The surface this antibody covers on its target, a bacterial Cupin 2 conserved barrel domain protein, is a patchwork of strands, loops and a short helix, where aromatic side chains lie among charged and polar ones.

The target sequence is: MGKVSGVDMKSDPYAKYVIKTDIKFKPLEKITADRIIHDCPHDWFNQTLCKLNNSVVRLGIFKGEFHFHKHDNEDEFFFVLDGTFFVDYENKTIELKRHQGIVVPKGVVHRTRATKKAVVLMVELDSVTATGD

The starting antibody Fv is: VH: QVQLKESGPGLVAPSQSLSITCTVSGFPLKYADIHWVRQPPGKGLEWLGVIYFDDVKGYNSALMSRLSINRDNSKSQVFLKLNSLQTDDTAIYYCARQVGGPGPRREYWGQGTLVTVSA VL: DIQMTQSPASLSASVGETVTITCRASENVSDFLAWYQHKQGKSPQLLVYNADELAEGVPSRFSGSGSGTQFSLKINSLQPEDFGSYYCQHTFTYPWTFGGGTKLEIK

Computed backbone of the complex, before any changes:
């Protein structure tokens, strides 16, 4: 298997993420996550579910690791629906099990990891750039 | 072909500084996280630190006051610097890259370079 | 720092045998545990990551297991190329310390 133009596209740190920012459910439409979770073929997947005021609610389906990043102007809320999710910051690692969550404040450099599939609900301002500032 | 190669001074006196260059080829360094590991003679492996693709760094706390890791993407080089050398800093020094993405993980390691710290 | 205690320190076995190497972490590292093979004169090679996932190109006779503080590497049907040293390493919090190693020798 040859490599395209001497560039290893598998090495691109963003290539492993599938981030969908289209709003999947309209106001007053029932939000249903089970089919999204069951049908997800990706190791690191994030889908906007709905908009709430100036915020978005996103569904994360994660196995692997995100890169260290920060958001200068947005807090991030993580809440674990299934599995185990880890947030690294300041040389610390916080384990979040089912029904546990955390707010990562704006400006805090952090990374998220999961060794087995984790399902995570996220809430953040709609101005967020998912891969960081 | 993906390759990493360490280049270091061989022999260095105590109290001096060690500089090792990891030169990479076959992939764009700007996408890569590079780890440093050493093995002292007759001992096991010791993790030294990491520099991520976006320049975030992690260091072994035991060496943190003396150790720095930097990169120059335009030269495809990563640099390890260890100050205030002691004789127990004698080791084979390795740089390594972990390749992520879908499917099984891969790692690529340099061949290692021996650095001897001796008066 | 999290210490990794690896046992046995050395092991003799014959081609075709099955061996198990163990690793204990001083603190919970969840599944963030890797196994490496290191042969004299060669660079370390990743075998297992996240406790039980095989790295690319690693033969299926290798398997990892465990979680939390107790981990094992199993090598089924030993081959001549399997002799060398083996190290566990946690990848939880910094520093990512290695175990003391296990030297596997042919009998």
């Amino acid at each position: 298997m040859g490599k395209v133009s001497g560039v290893d596209m598998k090495s691109d740190p963003y290539a492993k993420y599938v981030i969908k920012t289209d709003i999947k459910f309209k106001p007053l439409e029932k939000i249903t996550a089970d089919r999204i979770i069951h049908d997800c073929p990706h190791d690191w997947f994030n889908q906007t579910l709905c908009k709430l005021n100036n915020s978005v609610v996103r569904l994360g389906i994660f196995k692997g690791e995100f890169h260290f990043h920060k958001h200068d102007n947005e807090d991030e809320f993580f809440f674990v629906l299934d599995g185990t999710f880890f947030v690294d910051y300041e040389n610390k690692t916080i384990e979040l099990k089912r029904h546990q969550g955390i707010v990562v404040p704006k400006g805090v450099v952090h990374r998220t990891r999961a060794t087995k599939k984790a399902v995570v609900l996220m809430v953040e301002l709609d101005s967020v750039t998912a891969t960081g500032d | 072909q993906v390759q990493l190669k360490e280049s270091g001074p061989g022999l260095v006196a105590p109290s001096q500084s060690l500089s090792i260059t990891c030169t990479v080829s076959g992939f764009p360094l700007k996408y890569a996280d590079i780890h440093w590991v050493r093995q002292p003679p007759g001992k096991g492996l010791e993790w030294l630190g990491v520099i991520y693709f976006d320049d975030v760094k992690g260091y072994n706390s035991a060496l943190m006051s003396r150790l720095s890791i930097n990169r120059d993407n335009s030269k495809s080089q990563v640099f390890l610097k260890l100050n205030s050398l002691q004789t127990d800093d004698t080791a084979i020094y390795y740089c390594a890259r972990q390749v992520g993405g879908p499917g099984p993980r891969r790692e690529y390691w340099g061949q290692g370079t021996l650095v001897t710290v001796s008066a | 720092d999290i210490q990794m205690t690896q046992s046995p320190a050395s092991l003799s076995a014959s081609v075709g045998e099955t061996v198990t190497i163990t690793c204990r972490a001083s603190e919970n590292v969840s599944d963030f545990l890797a196994w490496y093979q290191h042969k004299q004169g060669k660079s370390p090679q990743l075998l297992v990551y996240n406790a039980d996932e095989l790295a690319e190109g690693v033969p299926s006779r290798f398997s990892g297991s465990g979680s939390g503080t107790q981990f094992s590497l199993k090598i089924n049907s030993l081959q001549p190329e399997d002799f060398g040293s083996y190290y566990c390493q946690h990848t939880f919090t910094y520093p990512w310390t290695f175990g003391g190693g296990t030297k596997l020798e042919i009998k």

Binder residues carry H: for the heavy chain or L: for the light chain, and target residues have no prefix. Numbering runs sequentially along each chain. All structures and outcomes here come from comparing computed models, and nothing is measured. Each design mutates the baseline, the best design so far.

The first design pairs H:Arg97→Pro with L:Asp31→Glu, and predicted affinity falls. In CDR-L1, glutamate preserves aspartate's hydrogen bond and packing with Thr115. In CDR-H3, proline gives up only a faint contact with Ser11, yet the binder shifts, and H:Phe53 leaves Pro13 and Tyr14 for Phe68 and His69. Proline's constrained backbone may be responsible.

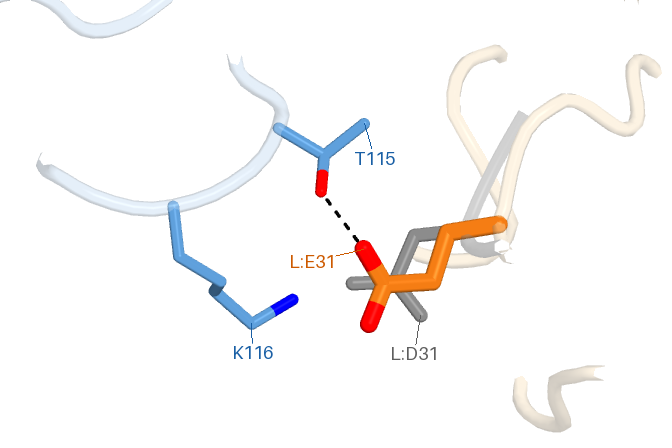
L:Asp31→Glu beside Thr115 and Lys116, with the old side chain gray, the new one orange and target residues blue. Only one of the repeated predictions is pictured each time, with dashes for its possible hydrogen bonds; a bond that most other predictions lack is treated as absent in the text.

With H:Tyr52→Glu and L:Thr93→Asn, the design underperforms badly in silico. The CDR-H2 tyrosine rests against Phe68 in the baseline, while the threonine only brushes the target's Asn91 and Thr93. The mutant cannot be placed reliably, but a carboxylate is plausibly a poor substitute for a ring next to Phe68.

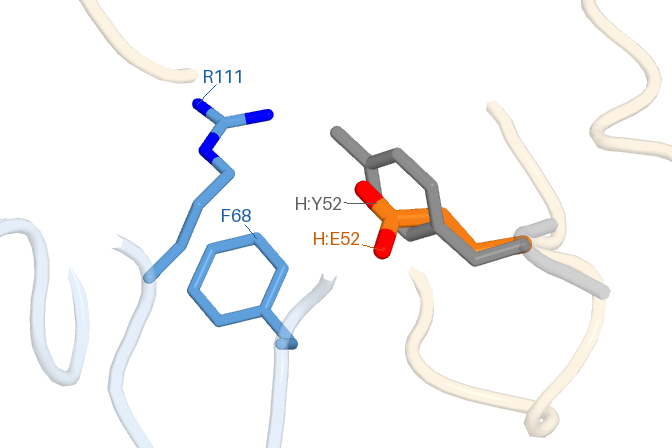
H:Tyr52→Glu with Phe68 and Arg111.

Combining H:Tyr31→His, H:Pro102→Lys, L:Ser30→Ile and L:Tyr94→Asn is predicted to weaken binding greatly. Beforehand, H:Tyr31 lies across Ser11, Asp12 and Pro13, and L:Ser30 meets Phe86. H:Pro102 grazes Asp43, and L:Tyr94 grazes Phe68 and Asn91. No dependable complex emerges to show which change matters.

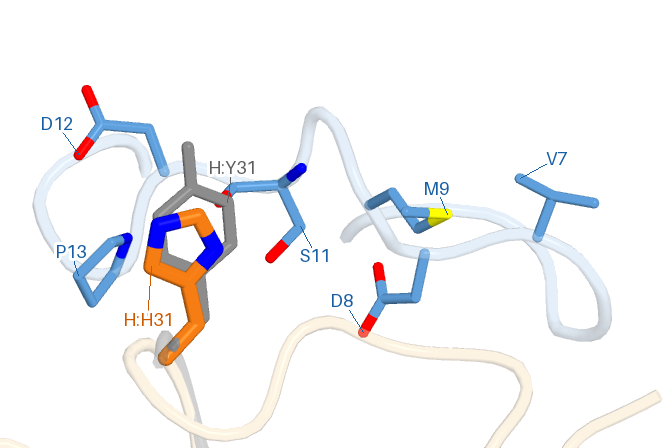
H:Tyr31→His near Ser11, Asp12 and Pro13.

Next come H:Arg106→Lys and L:Asp31→Tyr, which lower predicted affinity. The arginine's like-charge encounter with Lys10 disappears, and the new lysine finds no lasting partner. Tyrosine lies against Thr115 and Lys116 but drops the hydrogen bond to Thr115, a trade that may not pay in this setting.

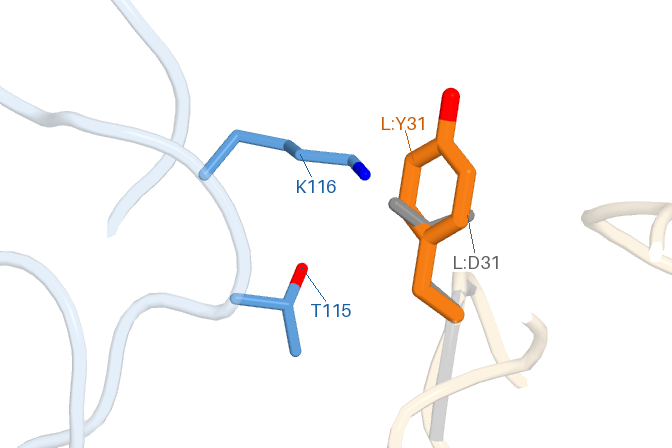
L:Asp31→Tyr beside Thr115 and Lys116.

After H:Tyr31→Asn and L:Asp52→Gln, predicted affinity falls steeply. The binder moves, and tyrosine's packing from Ser11 to Pro13 gives way to a glancing contact with Tyr14. In CDR-L2, neutral glutamine cannot keep aspartate's salt bridge to Lys116. Either loss could contribute.

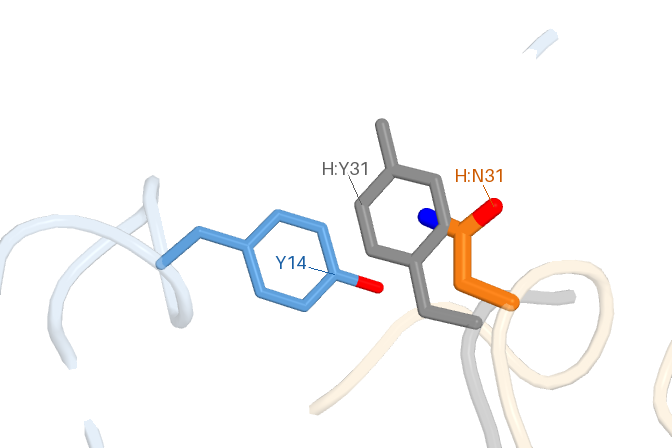
H:Tyr31→Asn near Tyr14, with the old binder laid onto the new pose.

A design carrying H:Tyr52→Pro, H:Val56→Gly, H:Gly103→Asn and L:Phe32→Tyr underperforms by a wide margin in silico. In the baseline, H:Tyr52 and H:Val56 both press on Phe68, H:Gly103 skims Asp43, and L:Phe32 covers Phe86, Arg113 and Thr115. The mutant's position is uncertain, so stripping away the packing around Phe68 is only a plausible cause.

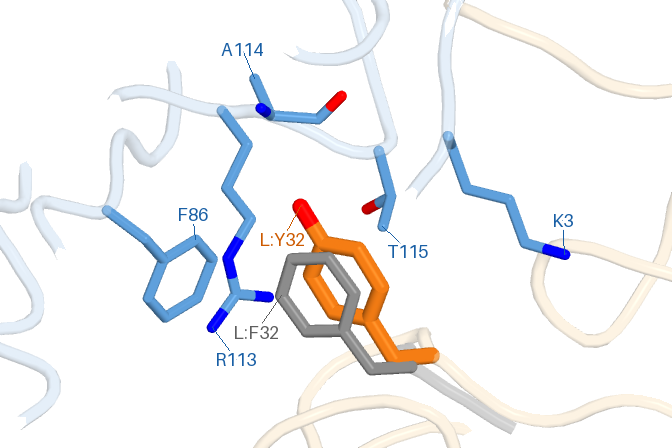
L:Phe32→Tyr with Phe86, Arg113 and Thr115.

H:Asp54→Pro together with L:Trp96→Tyr is predicted to strengthen binding. Where the CDR-L3 tryptophan hardly reaches Arg111, tyrosine forms a hydrogen bond to it. Proline keeps aspartate's light contact with Phe68, though not with His67. Elsewhere, L:Tyr94 settles against Asn91, while heavy-chain packing on Ser11, Pro13 and Tyr14 thins. The new bond is an attractive explanation, although proline may also stiffen CDR-H2. This pair is the first carried into the baseline.

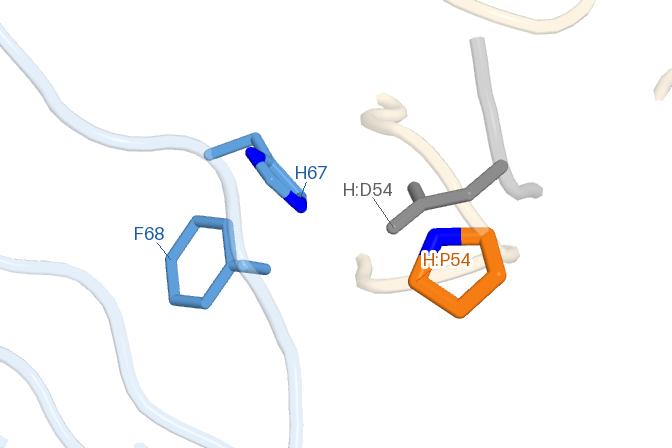
H:Asp54→Pro beside His67 and Phe68.

Adding L:Asn50→Thr and L:Glu56→Leu leaves predicted affinity about level. Threonine sits against Thr115 as asparagine does, and L:56 has no persistent target contact with either side chain. A salt bridge appears between H:Arg105 and Glu65 while the one between L:Asp31 and Lys116 goes, perhaps an even exchange. Neither mutation is kept.

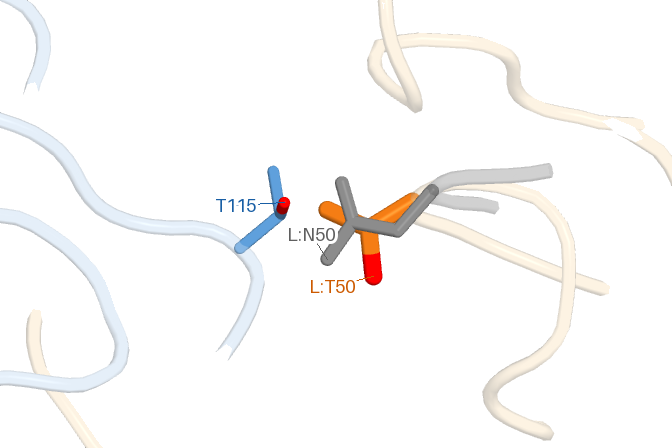
L:Asn50→Thr next to Thr115.

The pair L:Asp31→Leu and L:Phe32→Trp roughly matches the baseline in silico. Leucine touches Thr115 and Lys116 but forfeits aspartate's hydrogen bond and salt bridge. Tryptophan retains phenylalanine's contacts and extends to Ala114, and L:Thr93 gains a hydrogen bond to the target's Thr93. These gains may offset the polar losses, and the baseline stands.

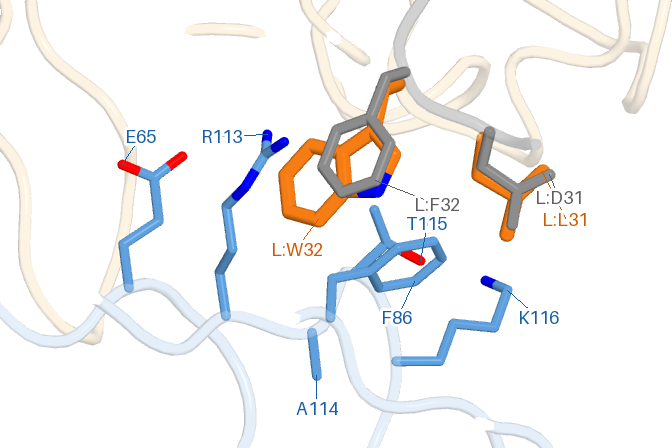
L:Phe32→Trp and L:Asp31→Leu with Phe86 and the stretch from Arg113 to Lys116.

With H:Gly100→Tyr, H:Arg106→Tyr, L:Phe32→Asp and L:Thr93→Asp, predicted affinity plunges. In the baseline, the glycine backbone hydrogen-bonds to Lys16, the threonine bonds to the backbone of Asn91, and H:Arg106 has no stable partner. There is no trustworthy new pose to inspect. Crowding in CDR-H3 is one possibility, and replacing the ring beside Phe86 with a charge is another.

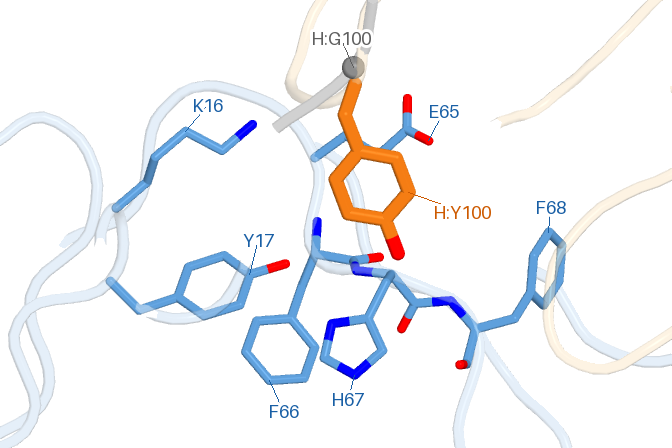
H:Gly100→Tyr near Lys16, Tyr17 and Glu65 to Phe68, with the variant laid onto the earlier design's pose.

L:Asp31→Glu returns alongside L:Phe32→Ser, with little change in predicted binding. Glutamate holds the Thr115 hydrogen bond but meets Lys116 without a salt bridge. Serine only skims the patch that phenylalanine covers, and L:Thr91 loses its backbone bond to Arg113. New hydrogen bonds, from L:Asn28 to Glu95 and from L:Asn50 to the Thr115 backbone, may compensate. The pair is not adopted, but it suggests the ring is dispensable.

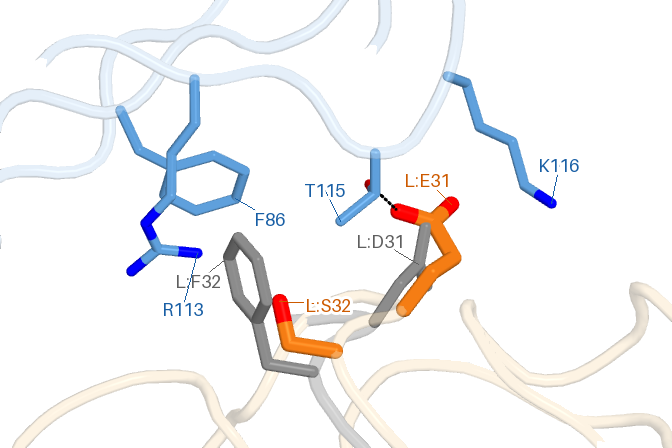
L:Asp31→Glu and L:Phe32→Ser facing Phe86, Arg113, Thr115 and Lys116.

At the same positions, L:Asp31→Asn and L:Phe32→Gly are predicted to weaken binding. Asparagine still touches Thr115 but makes neither the hydrogen bond nor the salt bridge, and glycine leaves the Phe86 patch altogether. The binder shifts, bringing H:Asp33 to Phe68 and Arg111 and taking H:Val56 off Phe68. Losing both the polar links and the neighboring packing may be more than this loop can absorb.

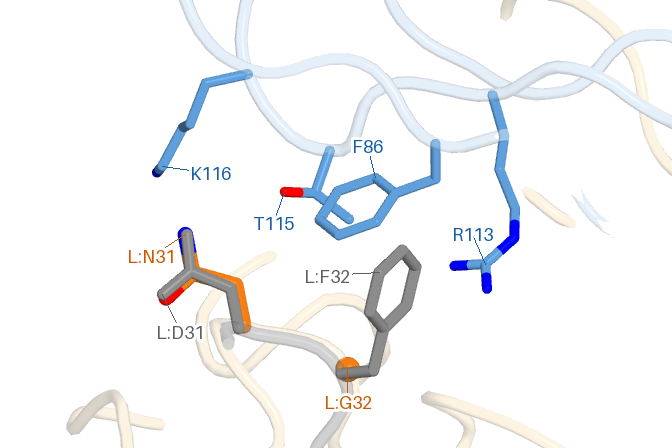
L:Asp31→Asn and L:Phe32→Gly with Phe86, Arg113, Thr115 and Lys116.

On introducing H:Pro28→Ser and L:Tyr94→Leu, predicted affinity rises. Serine just reaches Ser11, where proline has no regular contact, and leucine touches Asn91 more lightly than tyrosine does. Those contacts hardly explain the gain, which may be indirect: H:Pro54 now leans on Phe68, and L:Thr93 hydrogen-bonds to the target's Thr93. Both mutations join the baseline.

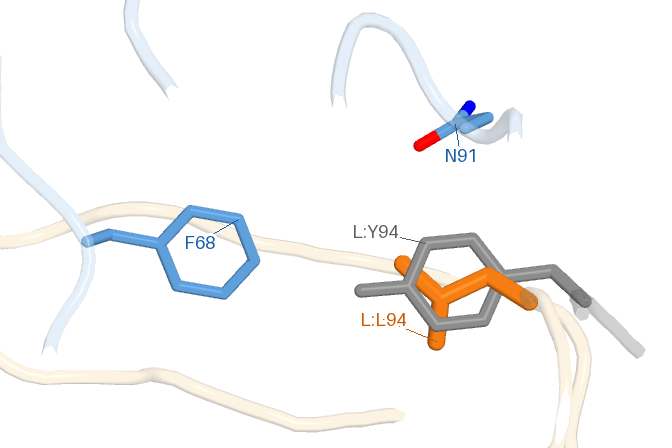
L:Tyr94→Leu near Phe68 and Asn91.

The design with H:Asp33→Leu and L:Phe92→Gly underperforms in silico. Leucine removes a like-charge pairing with Glu65 and reaches Phe68, but sacrifices a hydrogen bond to Tyr14. Glycine keeps the backbone bond to Arg113, while losing the one to Thr93 and the ring's packing on Phe86 and Thr93. H:Pro54 and H:Val56 also come off Phe68. The cost could arise in either chain.

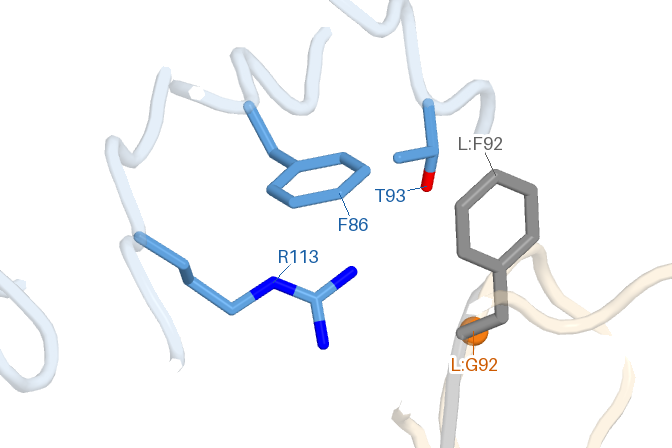
L:Phe92→Gly with Phe86, Thr93 and Arg113.

Together, H:Tyr52→Phe, H:Gly58→Ala, H:Gln98→Lys and L:Phe32→Val outperform the baseline in silico. Without its hydroxyl, the H:52 ring stays on Phe68 and also meets Arg111. Alanine brushes Asn91, and H:98 remains without a steady partner. Valine keeps nonpolar contact with Phe86 and Thr115 but releases Arg113. Elsewhere, H:Phe53 regains Tyr14, H:Arg105 forms a salt bridge to Glu65, and L:Asn28 hydrogen-bonds to Glu95. The fit appears to improve broadly, with no single mutation isolated, and all four are kept.

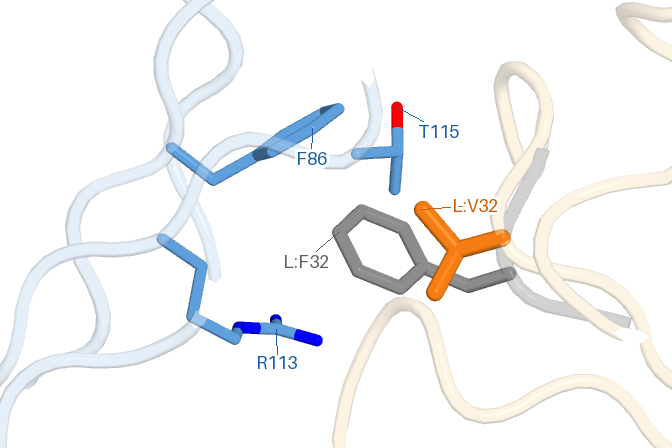
L:Phe32→Val beside Phe86, Arg113 and Thr115.

That last design is the best overall, with predicted binding far stronger than at the start. It carries H:Pro28→Ser, H:Tyr52→Phe, H:Asp54→Pro, H:Gly58→Ala, H:Gln98→Lys, L:Phe32→Val, L:Tyr94→Leu and L:Trp96→Tyr.

Its sequence is: VH: QVQLKESGPGLVAPSQSLSITCTVSGFSLKYADIHWVRQPPGKGLEWLGVIFFPDVKAYNSALMSRLSINRDNSKSQVFLKLNSLQTDDTAIYYCARKVGGPGPRREYWGQGTLVTVSA VL: DIQMTQSPASLSASVGETVTITCRASENVSDVLAWYQHKQGKSPQLLVYNADELAEGVPSRFSGSGSGTQFSLKINSLQPEDFGSYYCQHTFTLPYTFGGGTKLEIK

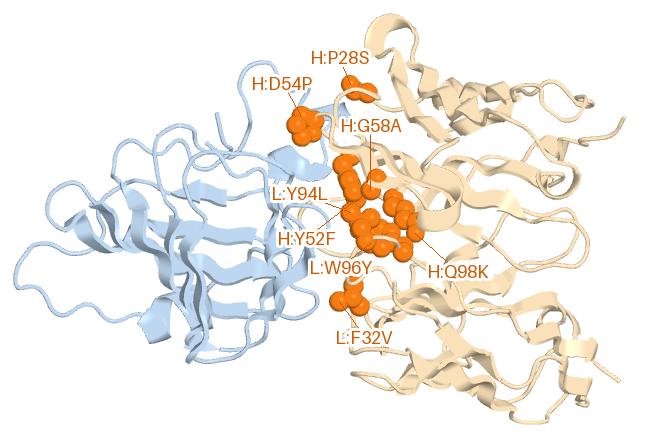
The whole final complex, with the target pale blue, the binder pale orange and side chains that differ from the start as orange spheres.

What does this target want from a binder? Since the mutations come in groups, each preference is an inference. Around Phe68, the predictions favor nonpolar cover: an aromatic ring at H:52, supported by H:Pro54 and H:Val56, with H:Phe53 on nearby Tyr14 and His67. Around Phe86, they favor keeping the ring of L:Phe92. L:32 is more forgiving, with valine in the best design and tryptophan or serine tolerated alongside changes at L:31.

Beyond those patches, the predictions favor matched polar partners. Acidic L:Asp31, L:Asp52 and L:Glu53 gather at Lys116, with the last also reaching Lys63. H:Arg105 pairs with Glu65, L:Tyr96 hydrogen-bonds to Arg111, and H:Asp33 to Tyr14. H:Tyr31 against Asp12 and H:Pro102 against Lys16, Tyr17, Asp43 and Trp44 also look worth preserving.

The designs that fare worse in silico point to what to avoid: glutamate or proline at H:52, smaller polar residues at H:31, glycine at L:32 or L:92, loss of the charge at L:52, and proline or added bulk that could reshape CDR-H3.